Researcher: The site on FlgB, a flagellar basal body rod protein, poses a chemical problem: its helices put nonpolar side chains among many charged ones, mostly glutamates. How does a nanobody cover the former without stranding the latter away from water?

Target sequence: MKTDFTVSVLAKAMNLRLQKHSAIASNLANADTPGFRPRSVSFEESLQQAVERRDTRQLGGLQARIEITDDGVPRLDGNSVSVDKQMAEMTENSTVYSATAEFLRRKLGMIKRVIE

Starting nanobody: QVQLVESGGGSVQAGGSLRLSCAASGTTFLVLRFGWFRQAPGKEREGVAALSRYTGSTYYADSVKGRFTVSLDNAKNTVYLQMNSLKPEDTALYYCAAGLRYNGPYLSQEPYKYWGQGTQVTVSA

In silico complex, binder last:
Amino acid sequence: MKTDFTVSVLAKAMNLRLQKHSAIASNLANADTPGFRPRSVSFEESLQQAVERRDTRQLGGLQARIEITDDGVPRLDGNSVSVDKQMAEMTENSTVYSATAEFLRRKLGMIKRVIE
Amino acid sequence: QVQLVESGGGSVQAGGSLRLSCAASGTTFLVLRFGWFRQAPGKEREGVAALSRYTGSTYYADSVKGRFTVSLDNAKNTVYLQMNSLKPEDTALYYCAAGLRYNGPYLSQEPYKYWGQGTQVTVSA
């Protein structure tokens, strides 16, 4: 069975973007929770490395790193979520997700034409 | 590997214009931002202009705002810096940079993983 490497990369990237979206949404939902510190989801360097190496196994096993990080100086209640920063990241992540989905859709359309 | 090649530098008199180009090649589809930086002799490299690839948002240093315009041609994978009303203070080696993340300040060097060799811009009084 053949799987196009680019399709696998784009599908993995979309899955990782959904995980990041969920973390951002959780951070925003906790913007007023005393002591809450935002979660950061990172994967971009690992994904690029797998792509540069064309490493199907590394790609298949790639998981996001989830870390607790502060957006800035914590408020008096210990909460360090910046709503403005999280909203900006949500917009960027959603835009990149949509662009990635369009690339995948176009790639799958090209494969369908070759098979037919 | 992403490769960045700048061109379009040169000498111009104060008040003139130049357009820099940065051609990106290699595995560019994961690149999320482009930036232009400059370094004058004896000074630290500073961010000049930057662009978020997919949102189209642009960012400018105060010293160039209103005079410089960054843009991207996705079909050609080429980033441009239109520099108008040039001043002798704009004389520097100009670098193109590309980053894999959208988080972090757009005019700081840290978010950028890939760098070009630079193109010289000289503005005479």
């Amino acid at each position: 069975m053949k799987t196009d490497f680019t399709v696998s990369v784009l599908a993995k990237a979309m899955n990782l973007r959904l995980q990041k979206h969920s973390a951002i949404a959780s951070n925003l939902a906790n913007a007023d929770t005393p002591g809450f510190r935002p979660r950061s989801v990172s994967f971009e360097e690992s994904l690029q490395q797998a792509v540069e190496r064309r490493d199907t196994r590394q790609l298949g096993g790639l998981q996001a790193r989830i870390e607790i990080t502060d957006d800035g100086v914590p408020r008096l209640d210990g909460n360090s979520v910046s709503v403005d920063k999280q909203m900006a990241e949500m917009t960027e992540n959603s835009t990149v997700y949509s662009a990635t989905a369009e690339f995948l859709r176009r790639k799958l359309g090209m494969i369908k034409r070759v098979i037919e | 590997q992403v490769q960045l090649v700048e061109s379009g530098g040169g000498s111009v008199q104060a008040g003139g214009s130049l357009r820099l180009s940065c051609a990106a090649s290699g595995t560019t589809f994961l690149v999320l931002r482009f930036g232009w930086f400059r370094q004058a002799p004896g000074k630290e490299r500073e961010g000049v202009a930057a662009l978020s690839r997919y949102t189209g948002s642009t960012y400018y240093a105060d010293s160039v705002k209103g005079r410089f315009t960054v843009s991207l041609d996705n079909a050609k994978n080429t980033v441009y810096l239109q520099m108008n009303s040039l001043k002798p203070e704009d004389t520097a080696l100009y670098y193109c940079a590309a980053g894999l993340r959208y988080n972090g300040p757009y005019l700081s060097q840290e978010p950028y993983k890939y760098w070009g060799q630079g193109t010289q811009v000289t503005v005479s009084a």

Modeller: All structures and binding effects here are predictions from computer-built interfaces, not measurements. Numbering is sequential along each chain, with no antibody scheme. Initially, the binder's CDR1 reaches target Leu10, Leu47 and Gln48, CDR2 lies by Glu92 and Ala99, and CDR3 spans Glu44 to Val96.

Researcher: Does Leu30Phe + Leu32Phe + Tyr59Asn strengthen or weaken the predicted complex?

Modeller: It weakens it greatly. In CDR1, Leu30 originally rests against target Leu47, Gln48 and Val51, and Leu32 against Val96, while CDR2's Tyr59 only grazes Glu92. The variant has no reliable placement. Two rigid rings may crowd the leucines' sites, but no single mutation can be blamed.

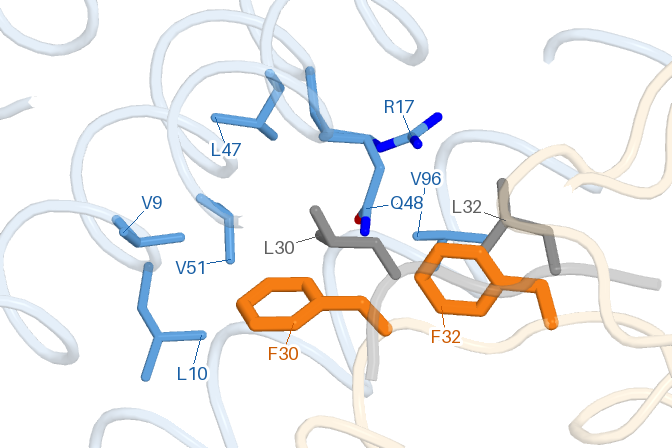
Leu30Phe and Leu32Phe near target Leu47, Gln48, Val51 and Val96, with old side chains gray, new ones orange and target residues blue. These views use one predicted model apiece and draw its polar contacts as dashes; the description keeps to bonds found in a majority of the models.

Researcher: What does Tyr54His do to predicted affinity?

Modeller: It reduces it sharply. Tyr54 in CDR2 covers target Ala99, whereas with histidine the model cannot settle on a complex. Alanine's tiny side chain leaves an exposed nonpolar patch, which a smaller, more polar ring probably covers poorly.

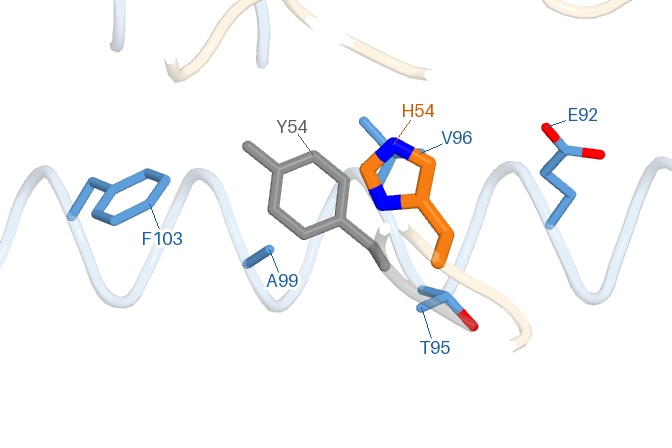
Tyr54His near target Val96, Ala99 and Phe103.

Researcher: Does Tyr106Ile help or harm?

Modeller: Neither, in the prediction. This CDR3 residue gives up its hydrogen bond to target Glu92, and isoleucine finds no lasting partner. The binder's Tyr102 also leaves target Lys20 and Asn93. Those contacts seem dispensable, perhaps because water serves polar groups equally well. The starting design remains the current lead.

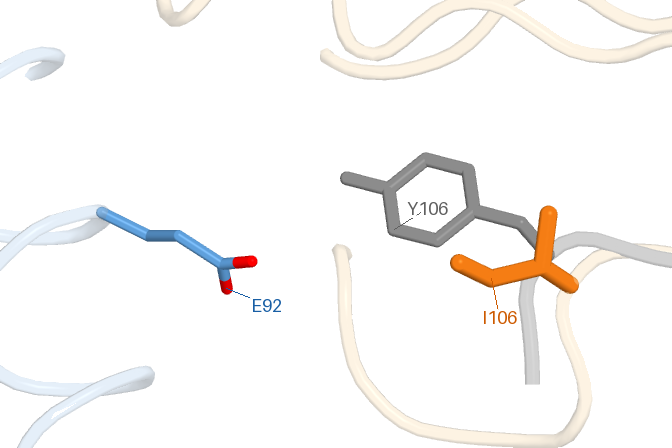
Tyr106Ile beside target Glu92.

Researcher: Suppose Pro105Asp goes in. What happens to binding?

Modeller: Predicted binding increases, and this becomes the current lead. Neither residue at this CDR3 position keeps hold of the target, so direct contacts don't explain it. Nearby, the binder's Tyr102 trades target Lys20 and Asn93 for Ala88. Removing proline's backbone constraint may let the loop settle differently.

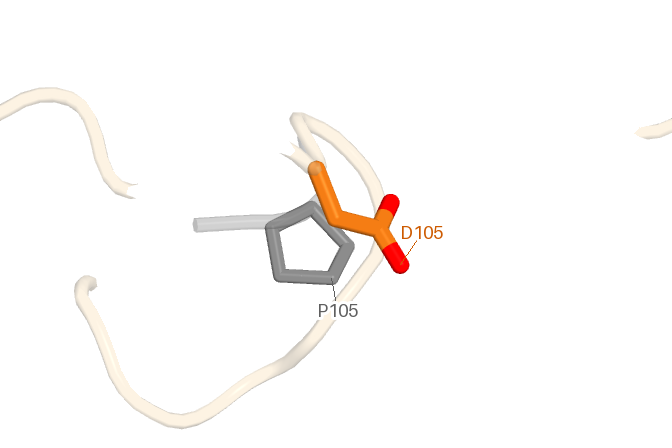
Pro105Asp, with no target residue close enough to be drawn.

Researcher: What does Arg101His do to binding?

Modeller: It weakens predicted binding. Arg101 in CDR3 touches target Glu44 and forms a salt bridge with Glu45. Histidine keeps only the Glu44 contact, and the binder's Tyr102 loses target Ala88. Being shorter and mostly uncharged, histidine is probably a poorer match for this acidic pair.

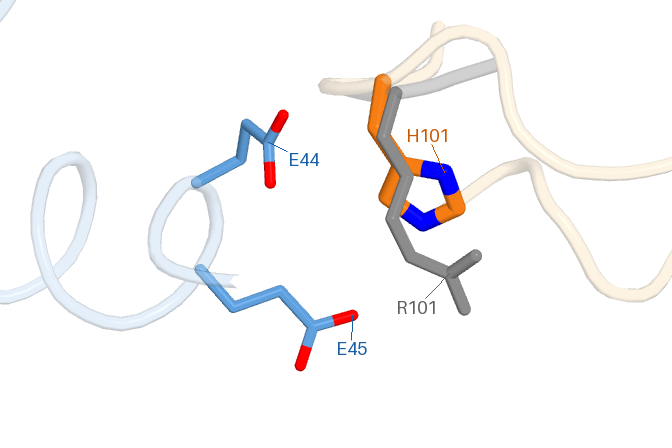
Arg101His beside target Glu44 and Glu45.

Researcher: Gain, loss or no change from Leu32Ile + Tyr54Trp + Thr55Gly?

Modeller: A predicted gain, and all three join the current lead. Ile32 in CDR1 keeps target Val96 and adds Glu92. In CDR2, Trp54 still covers Ala99, while Gly55 only brushes Thr95, which threonine leaned against. The broader ring may shield more nonpolar surface, with glycine giving it room, but the credit belongs to the set.

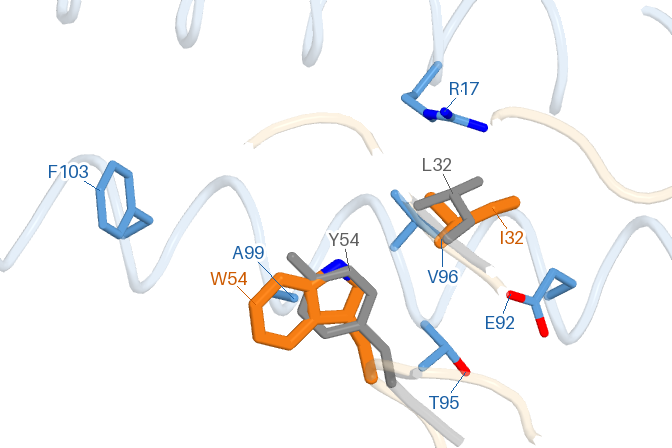
Tyr54Trp and Leu32Ile near target Glu92, Val96, Ala99 and Phe103.

Researcher: Does Leu30Gln strengthen or weaken the complex?

Modeller: It is predicted to weaken it severely. Leu30 sits against target Leu47 and Gln48. Glutamine still touches Leu47 and adds hydrogen bonds to Gln48 and the Glu44 backbone. Elsewhere, binder Phe29 reaches Leu47 and Lys113 reaches Glu45, while Tyr114 loses its bond to Glu52. The new bonds probably fail to repay the cost of pulling an amide out of water into a nonpolar spot.

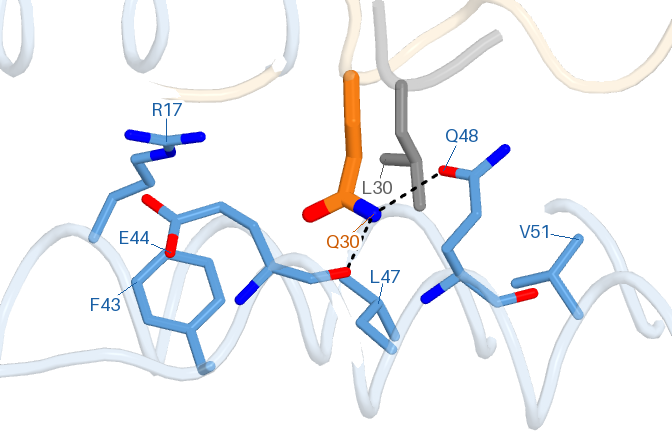
Leu30Gln among target Glu44, Leu47, Gln48 and Val51.

Researcher: What does Trp54Met + Leu100Ser + Gly104Glu do to affinity?

Modeller: It reduces predicted affinity drastically, leaving no trustworthy arrangement. In the current lead, Trp54 covers target Ala99, CDR3's Leu100 lies along Glu44, Glu45 and Gln48, and Gly104 skims Lys85 and Glu89. Two side chains shrink and an acid arrives near Glu89; any of these could be responsible.

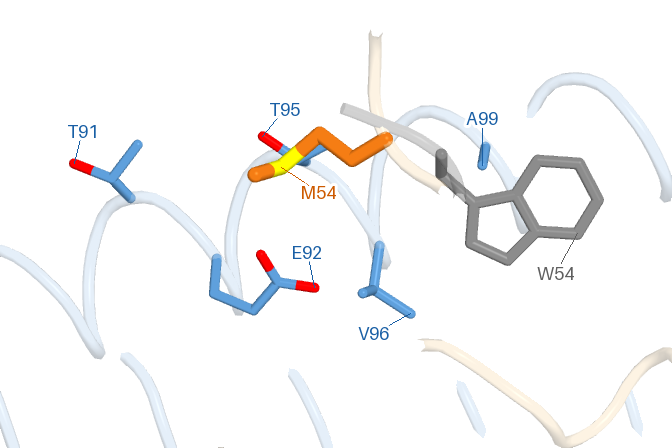
Trp54Met, laid onto the earlier design's pose, near target Thr95, Val96 and Ala99.

Researcher: Does Asn103Gly help or harm?

Modeller: It harms predicted binding badly. Asn103 in CDR3 has only glancing contact with target Lys85 and Glu89, as glycine does with Glu89 and Glu92. The binder's Tyr102 loses target Ala88. Such small contact changes hardly explain the drop; glycine may loosen the loop that positions that ring.

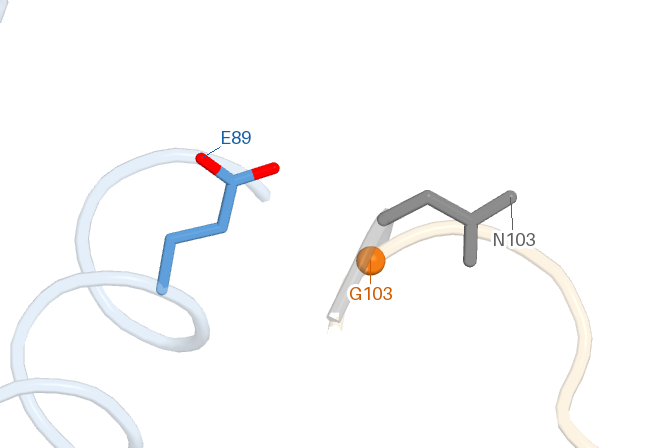
Asn103Gly beside target Glu89.

Researcher: Suppose Gly55Ser + Leu100Arg + Tyr114Ile goes in. What happens?

Modeller: Predicted binding decreases steeply, and no dependable complex emerges. Beforehand, Gly55 brushes target Thr95, Leu100 lies along Glu44, Glu45 and Gln48, and CDR3's Tyr114 hydrogen-bonds to Glu52. Arginine looks complementary to glutamates, but their carbon stems also offer nonpolar surface that may suit leucine better. The three effects cannot be separated.

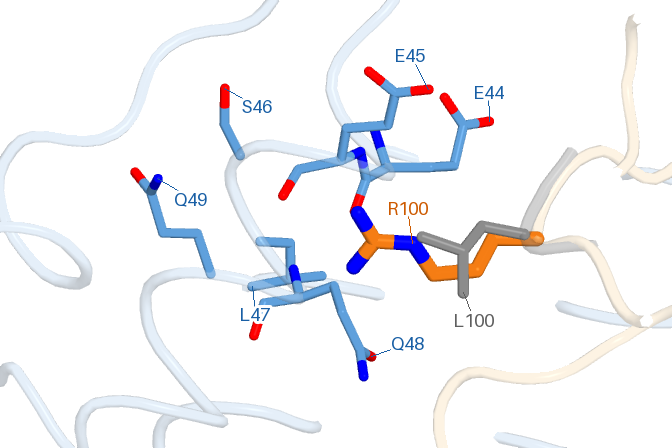
Leu100Arg, laid onto the earlier design's pose, near target Glu44, Glu45 and Gln48.

Researcher: What does Leu30Asp do to binding?

Modeller: It weakens predicted binding greatly. Leucine's fit against target Leu47 and Gln48 gives way to no convincing placement at all. A carboxylate is costly to bury, especially near Glu44. Together with the glutamine result, this suggests position 30 needs a nonpolar side chain.

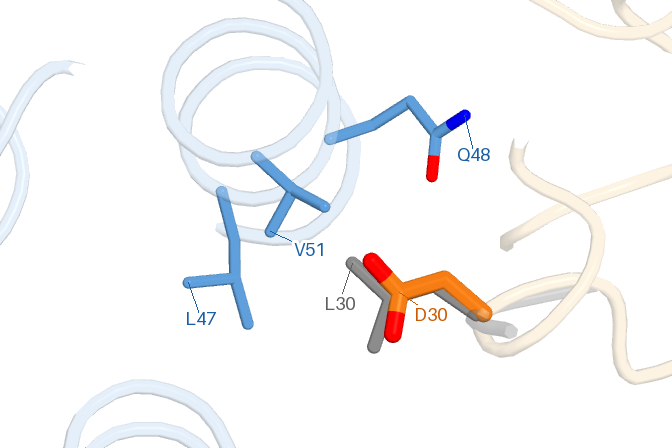
Leu30Asp, laid onto the earlier design's pose, near target Leu47, Gln48 and Val51.

Researcher: Gain, loss or no change from Lys113Arg?

Modeller: No real change is predicted. Lys113 in CDR3 just reaches target Glu45, and arginine makes a salt bridge with it. The charge is the same either way, and an exposed ion pair probably earns little in competition with water. The current lead keeps lysine.

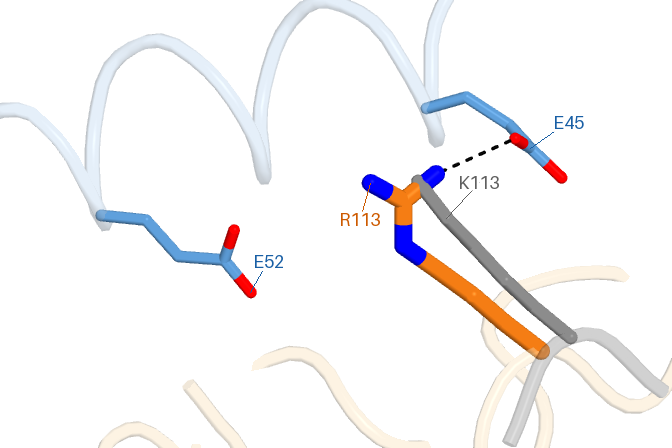
Lys113Arg with target Glu45 and Glu52.

Researcher: Does Thr27His + Trp54Ile + Tyr102Phe strengthen or weaken the complex?

Modeller: It weakens the predicted complex greatly, and the binder's position becomes uncertain. In the current lead, CDR1's Thr27 hydrogen-bonds to target Gln48 and Glu52, Trp54 covers Ala99, and Tyr102 lies over Ala88, Glu89 and Glu92. Histidine may disrupt those bonds, or isoleucine cover too little, but this round isolates nothing.

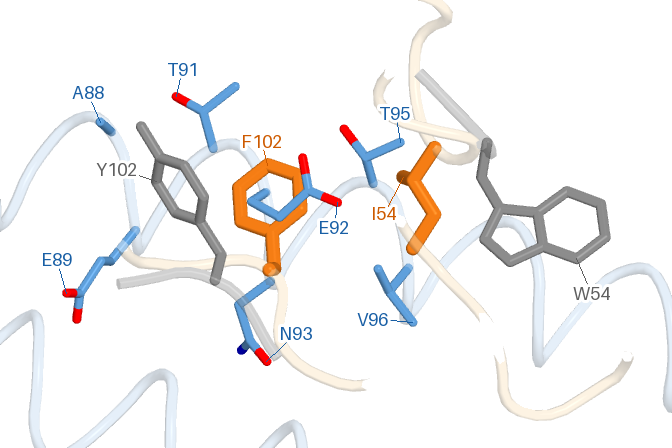
Tyr102Phe and Trp54Ile, laid onto the earlier design's pose, near target Ala88, Glu89, Glu92 and Val96.

Researcher: What does Tyr102Phe alone do to affinity?

Modeller: It raises predicted affinity substantially and becomes the current lead. The CDR3 ring keeps target Ala88, Glu89 and Glu92. Binder Arg33 gains a salt bridge to Glu92 and Lys113 meets Glu45, while Phe29 leaves Val9, and Tyr106 and Tyr114 lose their hydrogen bonds to Glu92 and Glu52. Tyrosine's hydroxyl may have been buried without a good partner. The previous round's loss therefore points to its other mutations, or to the combination.

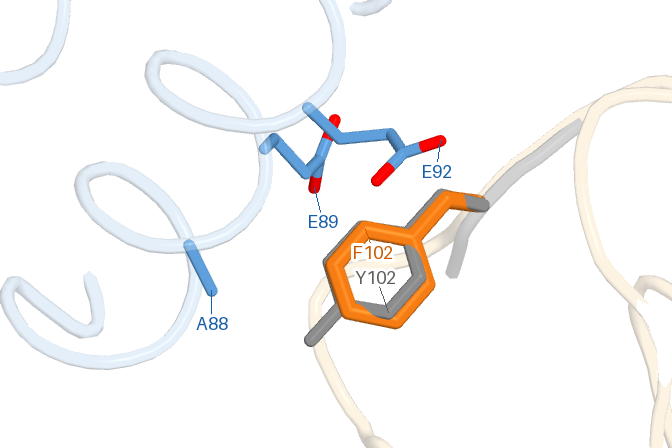
Tyr102Phe against target Ala88, Glu89 and Glu92.

Researcher: Does Asp105Glu help or harm?

Modeller: Neither, by the prediction, so aspartate stays. It only grazes target Lys85, whereas the longer glutamate lies against it and forms a salt bridge. As at position 113, an extra ion pair brings no clear benefit, perhaps because fixing flexible side chains offsets the attraction.

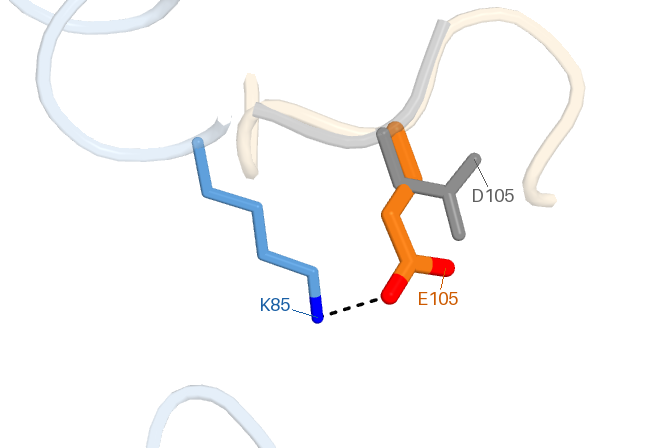
Asp105Glu beside target Lys85.

Researcher: Suppose Gly104Leu goes in. What happens?

Modeller: Predicted binding decreases. This CDR3 glycine skims target Lys85, Ala88 and Glu89, while leucine presses on Lys85. Binder Thr27, Phe29 and Trp54 gain contacts with Gln48, Val9 and Val96, respectively, but Arg33 loses its salt bridge to Glu92 and Lys113 leaves Glu45. Added bulk may shift how the whole binder sits.

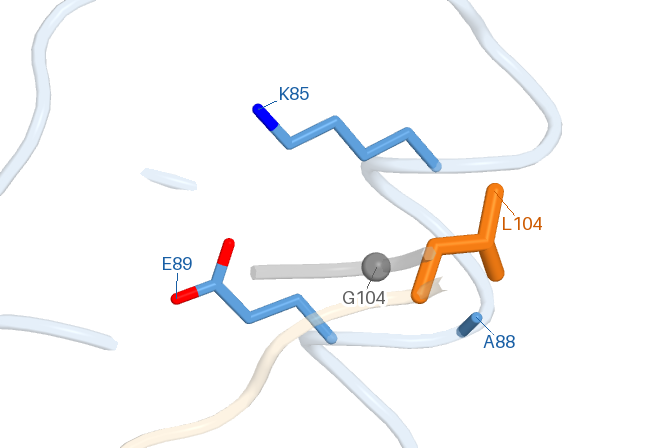
Gly104Leu near target Lys85, Ala88 and Glu89.

Researcher: What does Ile32Tyr + Trp54Phe + Gly104Tyr do to binding?

Modeller: It weakens predicted binding markedly. Tyr32 keeps target Val96 but loses Glu92, Phe54 covers Ala99 and Phe103 as tryptophan does, and Tyr104 spreads onto Asp84, Lys85 and Ala88. Binder Thr27, Phe29 and Tyr114 regain contacts, while Arg33 no longer lies against Glu92 and Lys113 leaves Glu45. The shift resembles the one with Gly104Leu, hinting at crowding there, though all three mutations may contribute.

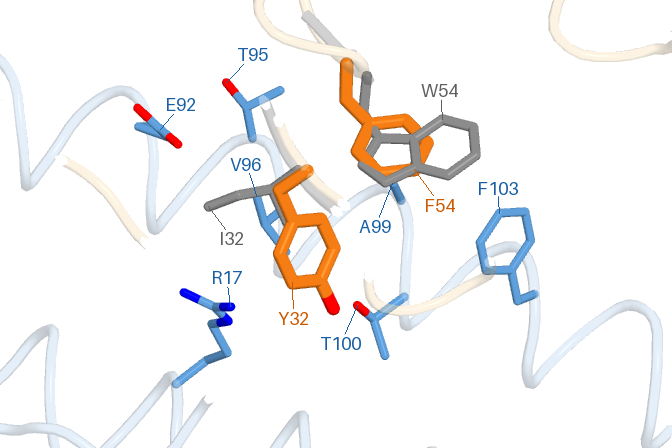
Trp54Phe and Ile32Tyr near target Glu92, Val96, Ala99 and Phe103.

Researcher: Which design comes out best?

Modeller: The one carrying Leu32Ile + Tyr54Trp + Thr55Gly + Tyr102Phe + Pro105Asp. It is predicted to bind far better than the start, with a confidently modelled interface.

Final nanobody: QVQLVESGGGSVQAGGSLRLSCAASGTTFLVIRFGWFRQAPGKEREGVAALSRWGGSTYYADSVKGRFTVSLDNAKNTVYLQMNSLKPEDTALYYCAAGLRFNGDYLSQEPYKYWGQGTQVTVSA

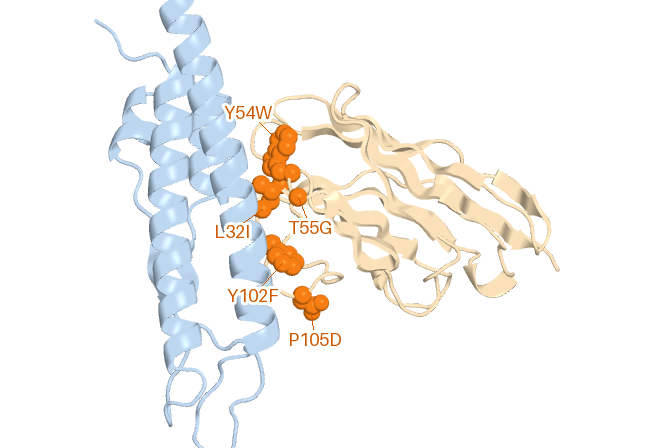
The final complex, with the target pale blue, the binder pale orange and side chains that differ from the start as orange spheres.

Researcher: So what does this target want from a binder?

Modeller: The predictions favor nonpolar cover with a few well-placed polar partners. That means binder Leu30 against target Leu47 and Gln48, and Phe102, without a hydroxyl, over Ala88, Glu89 and Glu92. A large aromatic at 54 suits Ala99 and Phe103, and aliphatic residues at 32 and 100 suit Val96 and the Glu44 to Gln48 stretch, though support for Trp54, Ile32 and Leu100 comes from combined mutations. Arg101 is favored by target Glu44 and Glu45, while Arg33 and Ser52 partner Glu92. In CDR3, the predictions favor Asn103, Gly104 and an acidic residue over proline at 105.

They disfavor polar or charged side chains at 30, histidine at 54 or 101, glycine at 103 and bulk at 104. Extra salt bridges from 105 or 113 bring no clear predicted gain.